The binder covered a largely hydrophobic surface of a KilA-N domain-containing protein from Neisseria, where strands near the start of the chain met a group of helices. It was a 78-residue minibinder with three helices. All structures and outcomes here were computed, so they are predictions of binding rather than measurements.

Target: MNQVQSFNFGNIAVSFREDGYLNATQIAAHFGKLPKDYLKTEQTQQYISALAESLSERTKILTDENQLVIVKKGNSKNFTQGTWLHPKLAIHFARWLDPKFAVWCDEQIEALLNGKVSDGPAAKTTA

Starting binder: NSSLKYSKEIVYAIIFILLAIIFAKFKKAGKGASIEDVFSEKDLENMRNMLRNSGNPEAERLFERMFESIARKFAKKQ

This is the structural model for those sequences.
């Protein structure tokens, strides 16, 4: 079943399929961008290839690059039109939308690696 | 509501998209903006319902911590 869930958040329509594929068209438009511009770059295509390889290896099911990006035209019972991205690709896409957000993400990773997930109410006590 | 069980990977993708949107909204609003300046109560409720319906309370808690971190980053006045 490929039903679509949608919700509005700050005047942006966010749509996901039941299997987690994200409608990138709606999101990119809000940032003044087009999914085709994300998908055309060599860096993105290399990432897609690496992700397909990783998913095939981890799941033992052959994952083709064509399965990570689905372009649908016209509405059907099961699909809304647009460019749909696999969940793991959607994470990469999100960082492309705004470079400052991508930097912020890296800062959170660095804090985690340094053991400084700061301001979390941890049960840890320094004695 | 249905207790749909999304995989952790799907929930994390939703969280990342939401965080990207949240970050962009605060950036546009500028330093000193409060959550109420940026989001309506209806927007916040829609978001919470989506995450609650995902069936992953650990991911929901993580998202709230990250949301608060972004809000604090932009709440400081200059």
């Amino acid at each position: 079943m490929n039903q679509v869930q949608s919700f509005n958040f700050g005047n942006i329509a966010v749509s996901f399929r039941e299997d987690g594929y994200l409608n990138a068209t709606q999101i990119a438009a809000h940032f003044g961008k087009l999914p085709k511009d994300y998908l055309k770059t060599e860096q993105t295509q290399q990432y897609i290839s690496a992700l397909a390889e990783s998913l095939s290896e981890r799941t033992k099911i052959l994952t083709d690059e064509n399965q990570l990006v689905i372009v649908k035209k016209g509405n059907s019972k099961n699909f809304t039109q647009g460019t749909w991205l696999h969940p793991k690709l959607a994470i990469h896409f999100a960082r492309w939308l705004d470079p400052k957000f991508a930097v912020w993400c890296d800062e959170q990773i660095e804090a985690l690696l340094n053991g400084k997930v700061s301001d979390g109410p941890a049960a840890k006590t320094t004695a | 509501n249905s207790s749909l069980k999304y995989s952790k990977e799907i929930v994390y993708a939703i969280i990342f998209i939401l965080l990207a949107i949240i970050f962009a909204k605060f950036k546009k609003a500028g330093k000193g903006a409060s959550i109420e300046d940026v989001f309506s109560e209806k927007d916040l409720e829609n978001m919470r319902n989506m995450l609650r319906n995902s069936g992953n309370p650990e991911a929901e808690r993580l998202f709230e911590r990250m949301f608060e971190s972004i809000a604090r980053k932009f709440a400081k006045k200059q």

Each variant was built on the incumbent, the best design so far, and compared with it. Below, binder residues are spelled out, and three-letter names belong to the target.

## Variant 1

Mutating loop tyrosine 6 to asparagine, with glutamate 9 to phenylalanine and lysine 25 to tyrosine in helix 1, made the modelled interface deteriorate sharply. Hydrogen bonds to Gln5, Gly10 and Asn11 vanished, as did the salt bridge to Lys88, and the binder shifted. Losing these polar anchors may have loosened its placement.

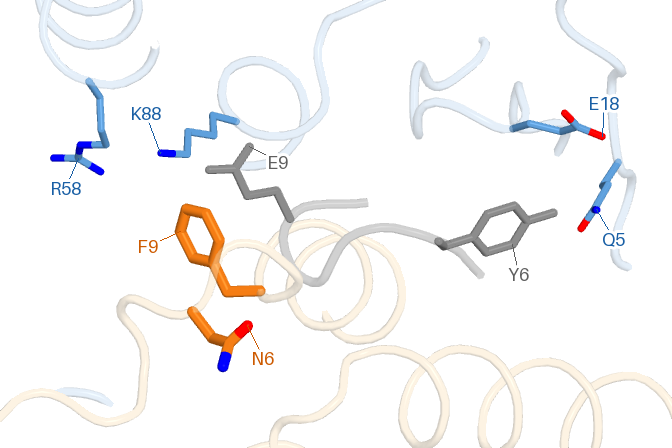
Glutamate 9 to phenylalanine and tyrosine 6 to asparagine near Lys88 and Gln5, with old side chains gray, new ones orange and target residues blue. Only one of the repeated predictions is pictured each time, with dashes for its possible hydrogen bonds; the description keeps to bonds found in a majority of the models.

## Variant 2

The calculation disfavored loop phenylalanine 39 to tryptophan, combined with aspartate 43 to histidine and asparagine 46 to proline in helix 2. Positions 39 and 43 still touched Phe9, but hydrogen bonds to the backbone of Gly10 and Asn8 disappeared. Proline may also have strained the helix.

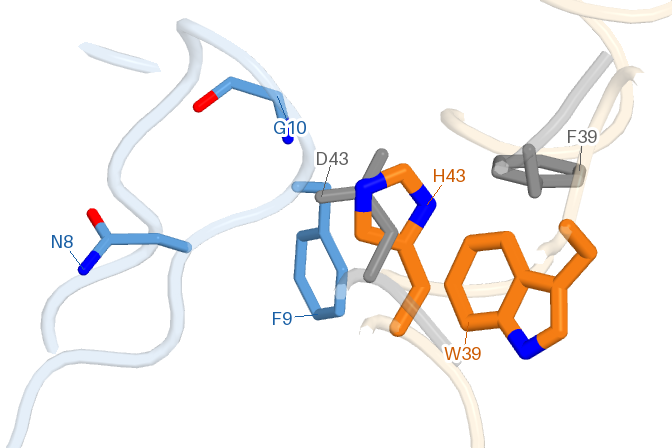
Aspartate 43 to histidine and phenylalanine 39 to tryptophan beside Asn8, Phe9 and Gly10.

## Variant 3

Isoleucine 10 to leucine and isoleucine 17 to valine in helix 1, plus phenylalanine 39 to leucine, left the score essentially level. Leucine 10 reached Phe16 and Leu22, the shorter valine gave up Leu22 and Ala94, and leucine 39 kept Phe9. Gains and losses may have cancelled.

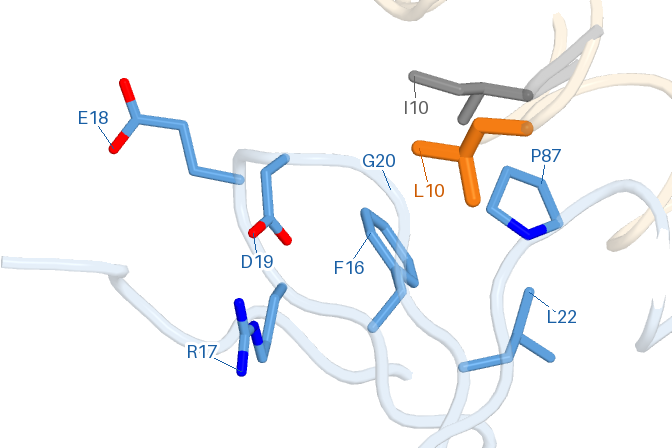
Isoleucine 10 to leucine near Phe16, Gly20 and Leu22.

## Variant 4

Isoleucine 10 to alanine, leucine 18 to phenylalanine in helix 1 and methionine 50 to phenylalanine in helix 2 made no real difference to the prediction. Alanine only grazed Asp19 and Gly20. Position 18 traded Phe7 for Val14, and position 50 added Phe16, so the larger rings brought no evident net benefit.

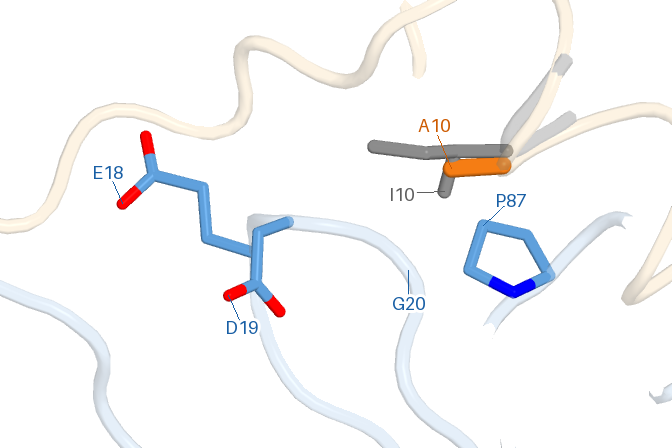
Isoleucine 10 to alanine near Asp19, Gly20 and Pro87.

## Variant 5

Loop leucine 4 to methionine, phenylalanine 23 to leucine in helix 1 and aspartate 43 to methionine proved far inferior by the score. Methionine 4 settled against Gln5, but position 23 lost Lys100 and Trp104, keeping only Phe101. Methionine 43 could not reproduce aspartate's hydrogen bond to Gly10. Either loss could have mattered.

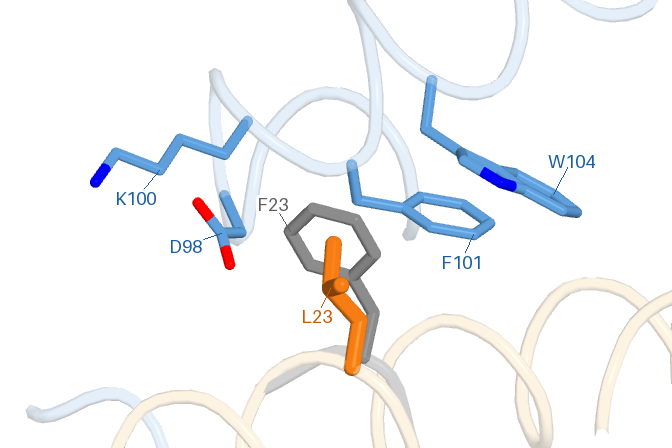
Phenylalanine 23 to leucine beside Lys100, Phe101 and Trp104.

## Variant 6

With isoleucine 14 to phenylalanine in helix 1, phenylalanine 23 to leucine and lysine 73 to arginine in helix 3, the modelled interface deteriorated severely. Isoleucine 14 had rested on Phe16 and lysine 73 on Trp104, but the variant could not be placed reliably. Suspicion fell again on removing the ring at 23, though that mutation was not isolated.

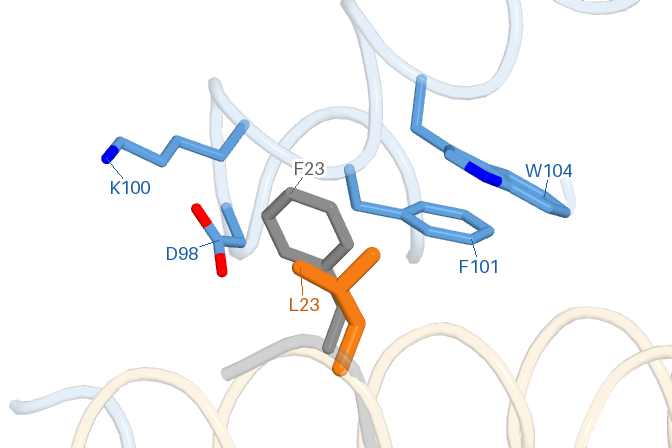
Phenylalanine 23 to leucine near Asp98, Phe101 and Trp104.

## Variant 7

Glutamate 9 to aspartate, with serine 69 to arginine and isoleucine 70 to methionine in helix 3, improved the modelled interface. Aspartate preserved the Lys88 salt bridge, and methionine stayed on Trp104. Where serine had only brushed the target, arginine formed a hydrogen bond to Gln108, a plausible contribution. All three mutations passed into the new incumbent.

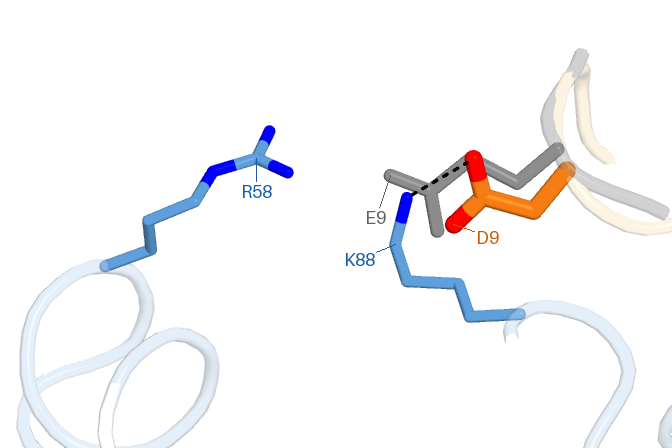
Glutamate 9 to aspartate beside Arg58 and Lys88.

## Variant 8

Alanine 20 to arginine in helix 1, with glutamate 58 to glutamine and methionine 70 to glycine in helix 3, was strongly disfavored by the calculation. No dependable arrangement emerged. Arginine probably crowded Phe101, where alanine had fitted, while glycine removed the side chain touching Trp104. Position 58 had made no lasting contact.

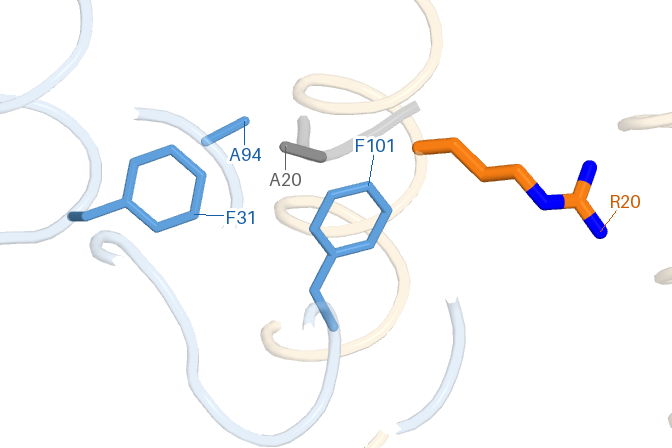
Alanine 20 to arginine, overlaid on the earlier pose, near Phe31, Ala94 and Phe101.

## Variant 9

Isoleucine 10 to leucine, lysine 25 to methionine and methionine 66 to phenylalanine in helix 3 were together far inferior by the score. The binder's position became uncertain. Leucine 10 had been tolerated before, which pointed toward replacing the lysine beside Phe9 or forcing a rigid ring against Trp104 and Gln108.

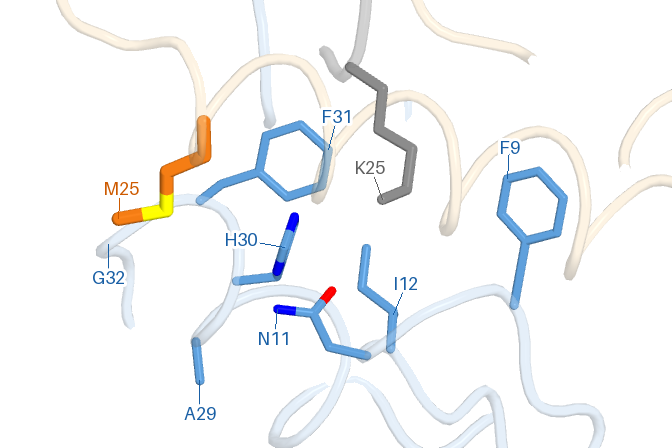
Lysine 25 to methionine, overlaid on the earlier pose, near Phe9, Asn11 and Ile12.

## Variant 10

The calculation strongly disfavored alanine 20 to tryptophan, lysine 25 to threonine and aspartate 43 to threonine. It found no convincing placement. Tryptophan may have been too bulky beside Phe101, and the threonines replaced residues that had touched Phe9, including the aspartate bonded to Gly10.

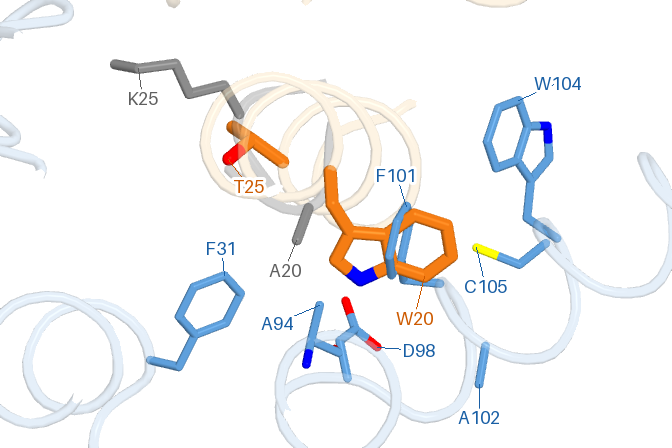
Alanine 20 to tryptophan and lysine 25 to threonine, overlaid on the earlier pose, with Phe31, Ala94 and Phe101.

## Variant 11

The modelled interface deteriorated with leucine 18 to phenylalanine, lysine 27 to glutamine in helix 1 and arginine 69 to methionine. Phenylalanine, tolerated earlier, added Phe9 and Val14 to its contact with Phe7. The polar changes were likelier culprits: the Asp98 salt bridge became a neutral hydrogen bond, and the bond to Gln108 was lost.

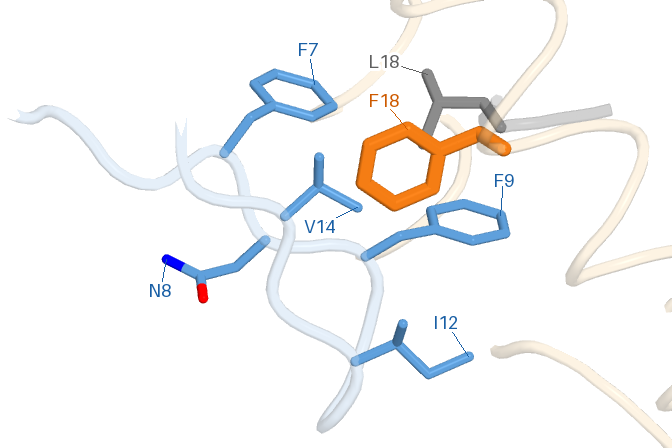
Leucine 18 to phenylalanine beside Phe7, Phe9 and Val14.

## Variant 12

Aspartate 9 to asparagine, isoleucine 21 to leucine in helix 1 and methionine 70 to leucine gave a markedly inferior score. No trustworthy complex resulted. Though conservative in size, these mutations removed the charge facing Lys88 and reshaped side chains that had fitted against Phe9, Ile12 and Trp104. Their separate effects remained unknown.

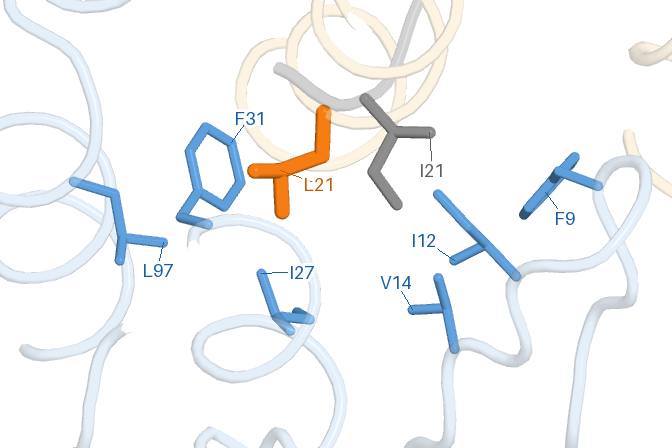
Isoleucine 21 to leucine near Phe9, Ile12 and Phe31.

## Variant 13

Leucine 4 to phenylalanine, phenylalanine 23 to tyrosine and phenylalanine 39 to methionine were favored by the calculation. Phenylalanine 4 packed against Gln5, which leucine had only skimmed. Tyrosine retained Lys100, Phe101 and Trp104, and methionine retained Phe9. Elsewhere, aspartate 9 gained Pro87 and isoleucine 17 gained Phe93, suggesting a snugger fit overall. This variant became the incumbent.

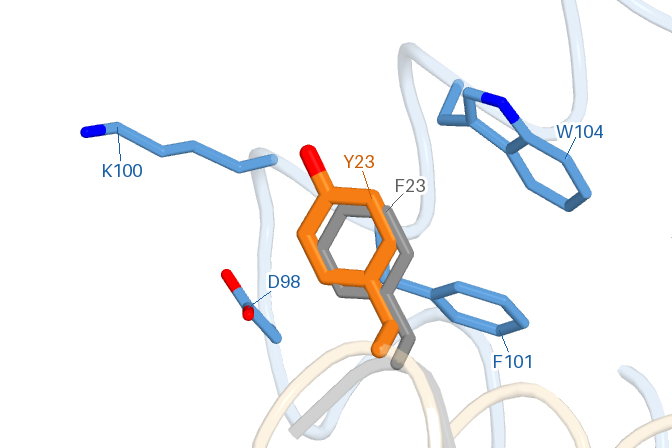
Phenylalanine 23 to tyrosine beside Asp98, Lys100, Phe101 and Trp104.

## Variant 14

After tyrosine 23 to methionine, glutamate 58 to tyrosine and arginine 69 to leucine, the modelled interface deteriorated greatly. Leucine lost the Gln108 hydrogen bond and contact with Val117, while position 58 still found no partner. Methionine touched the same residues as tyrosine 23, so the contacts alone did not reveal any cost of losing that ring.

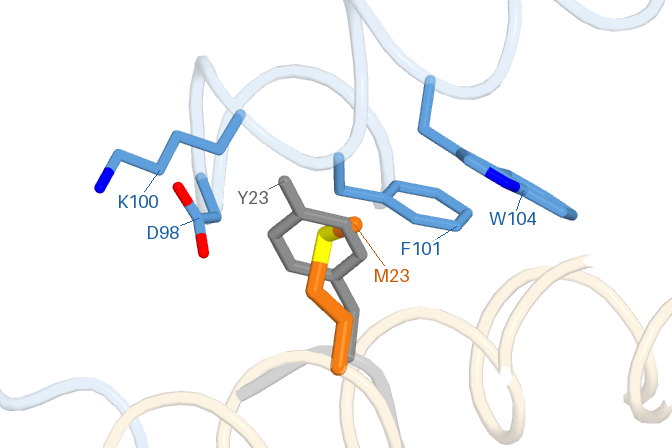
Tyrosine 23 to methionine beside Lys100, Phe101 and Trp104.

## Variant 15

Phenylalanine 16 to tyrosine, isoleucine 17 to valine and tyrosine 23 to glutamine, all in helix 1, were heavily disfavored by the calculation. Tyrosine 16 added Phe101 to Ile91 and Cys105. Valine, previously tolerated, lost Val14, Phe93 and Ala94 but gained Leu22. Glutamine bonded to the Phe101 backbone yet abandoned Lys100 and Trp104, probably a poor exchange for aromatic packing.

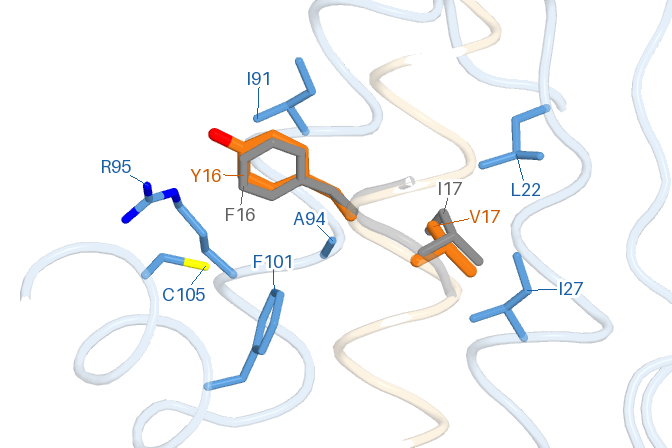
Isoleucine 17 to valine and phenylalanine 16 to tyrosine near Leu22, Ile27, Ile91 and Phe101.

## Variant 16

Lysine 8 to arginine in helix 1, isoleucine 10 to alanine and arginine 69 to serine left the modelled interface about as good as before. Position 8 had no steady partner either way, and alanine only brushed Gly20. Serine lost Val117 but kept the Gln108 hydrogen bond, suggesting that this bond mattered more than length or charge.

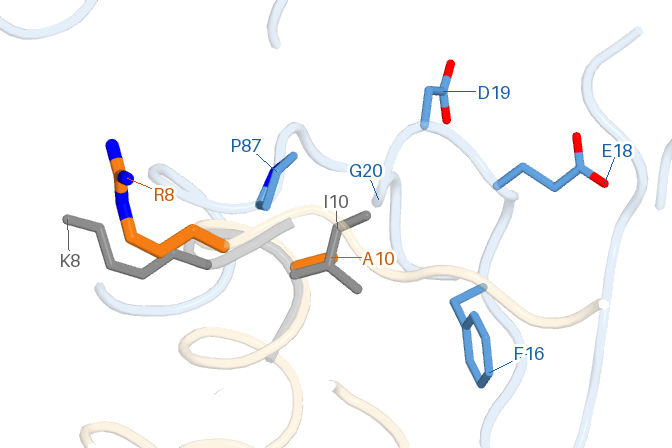
Isoleucine 10 to alanine and lysine 8 to arginine, with Asp19, Gly20 and Pro87.

## What the predictions favor

Variant 13 was the best design, superior to the start by the score and with a confidently modelled interface. It carried phenylalanine 4, aspartate 9, tyrosine 23, methionine 39, arginine 69 and methionine 70.

Final binder: NSSFKYSKDIVYAIIFILLAIIYAKFKKAGKGASIEDVMSEKDLENMRNMLRNSGNPEAERLFERMFERMARKFAKKQ

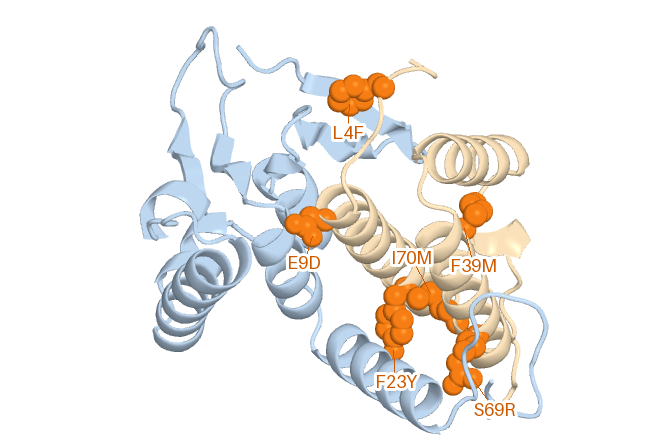
The final complex, with the target pale blue, the binder pale orange and side chains differing from the start as orange spheres.

Because mutations always came in groups, preferences at single positions are inferences. The predictions favor a hydrophobic face on helix 1: phenylalanine 16 against Ile91, isoleucine 17 against Ile27 and Ala94, and leucine 18 and isoleucine 21 against the strand bearing Phe7 and Phe9. Beside Phe101 and Trp104, they favor a small residue at 20, an aromatic ring at 23, and flexible methionines at 66 and 70.

Around that core, they favor an acid at 9 for Lys88, lysine 25 beside Phe9, lysine 27 for Asp98, aspartate 43 for the Gly10 backbone, and a hydrogen-bonding residue at 69 for Gln108. Positions 10 and 39 tolerated different hydrophobic side chains. The changes to avoid, by these calculations, are adding bulk at 20, removing the ring at 23, and trading the polar anchors for hydrophobic residues.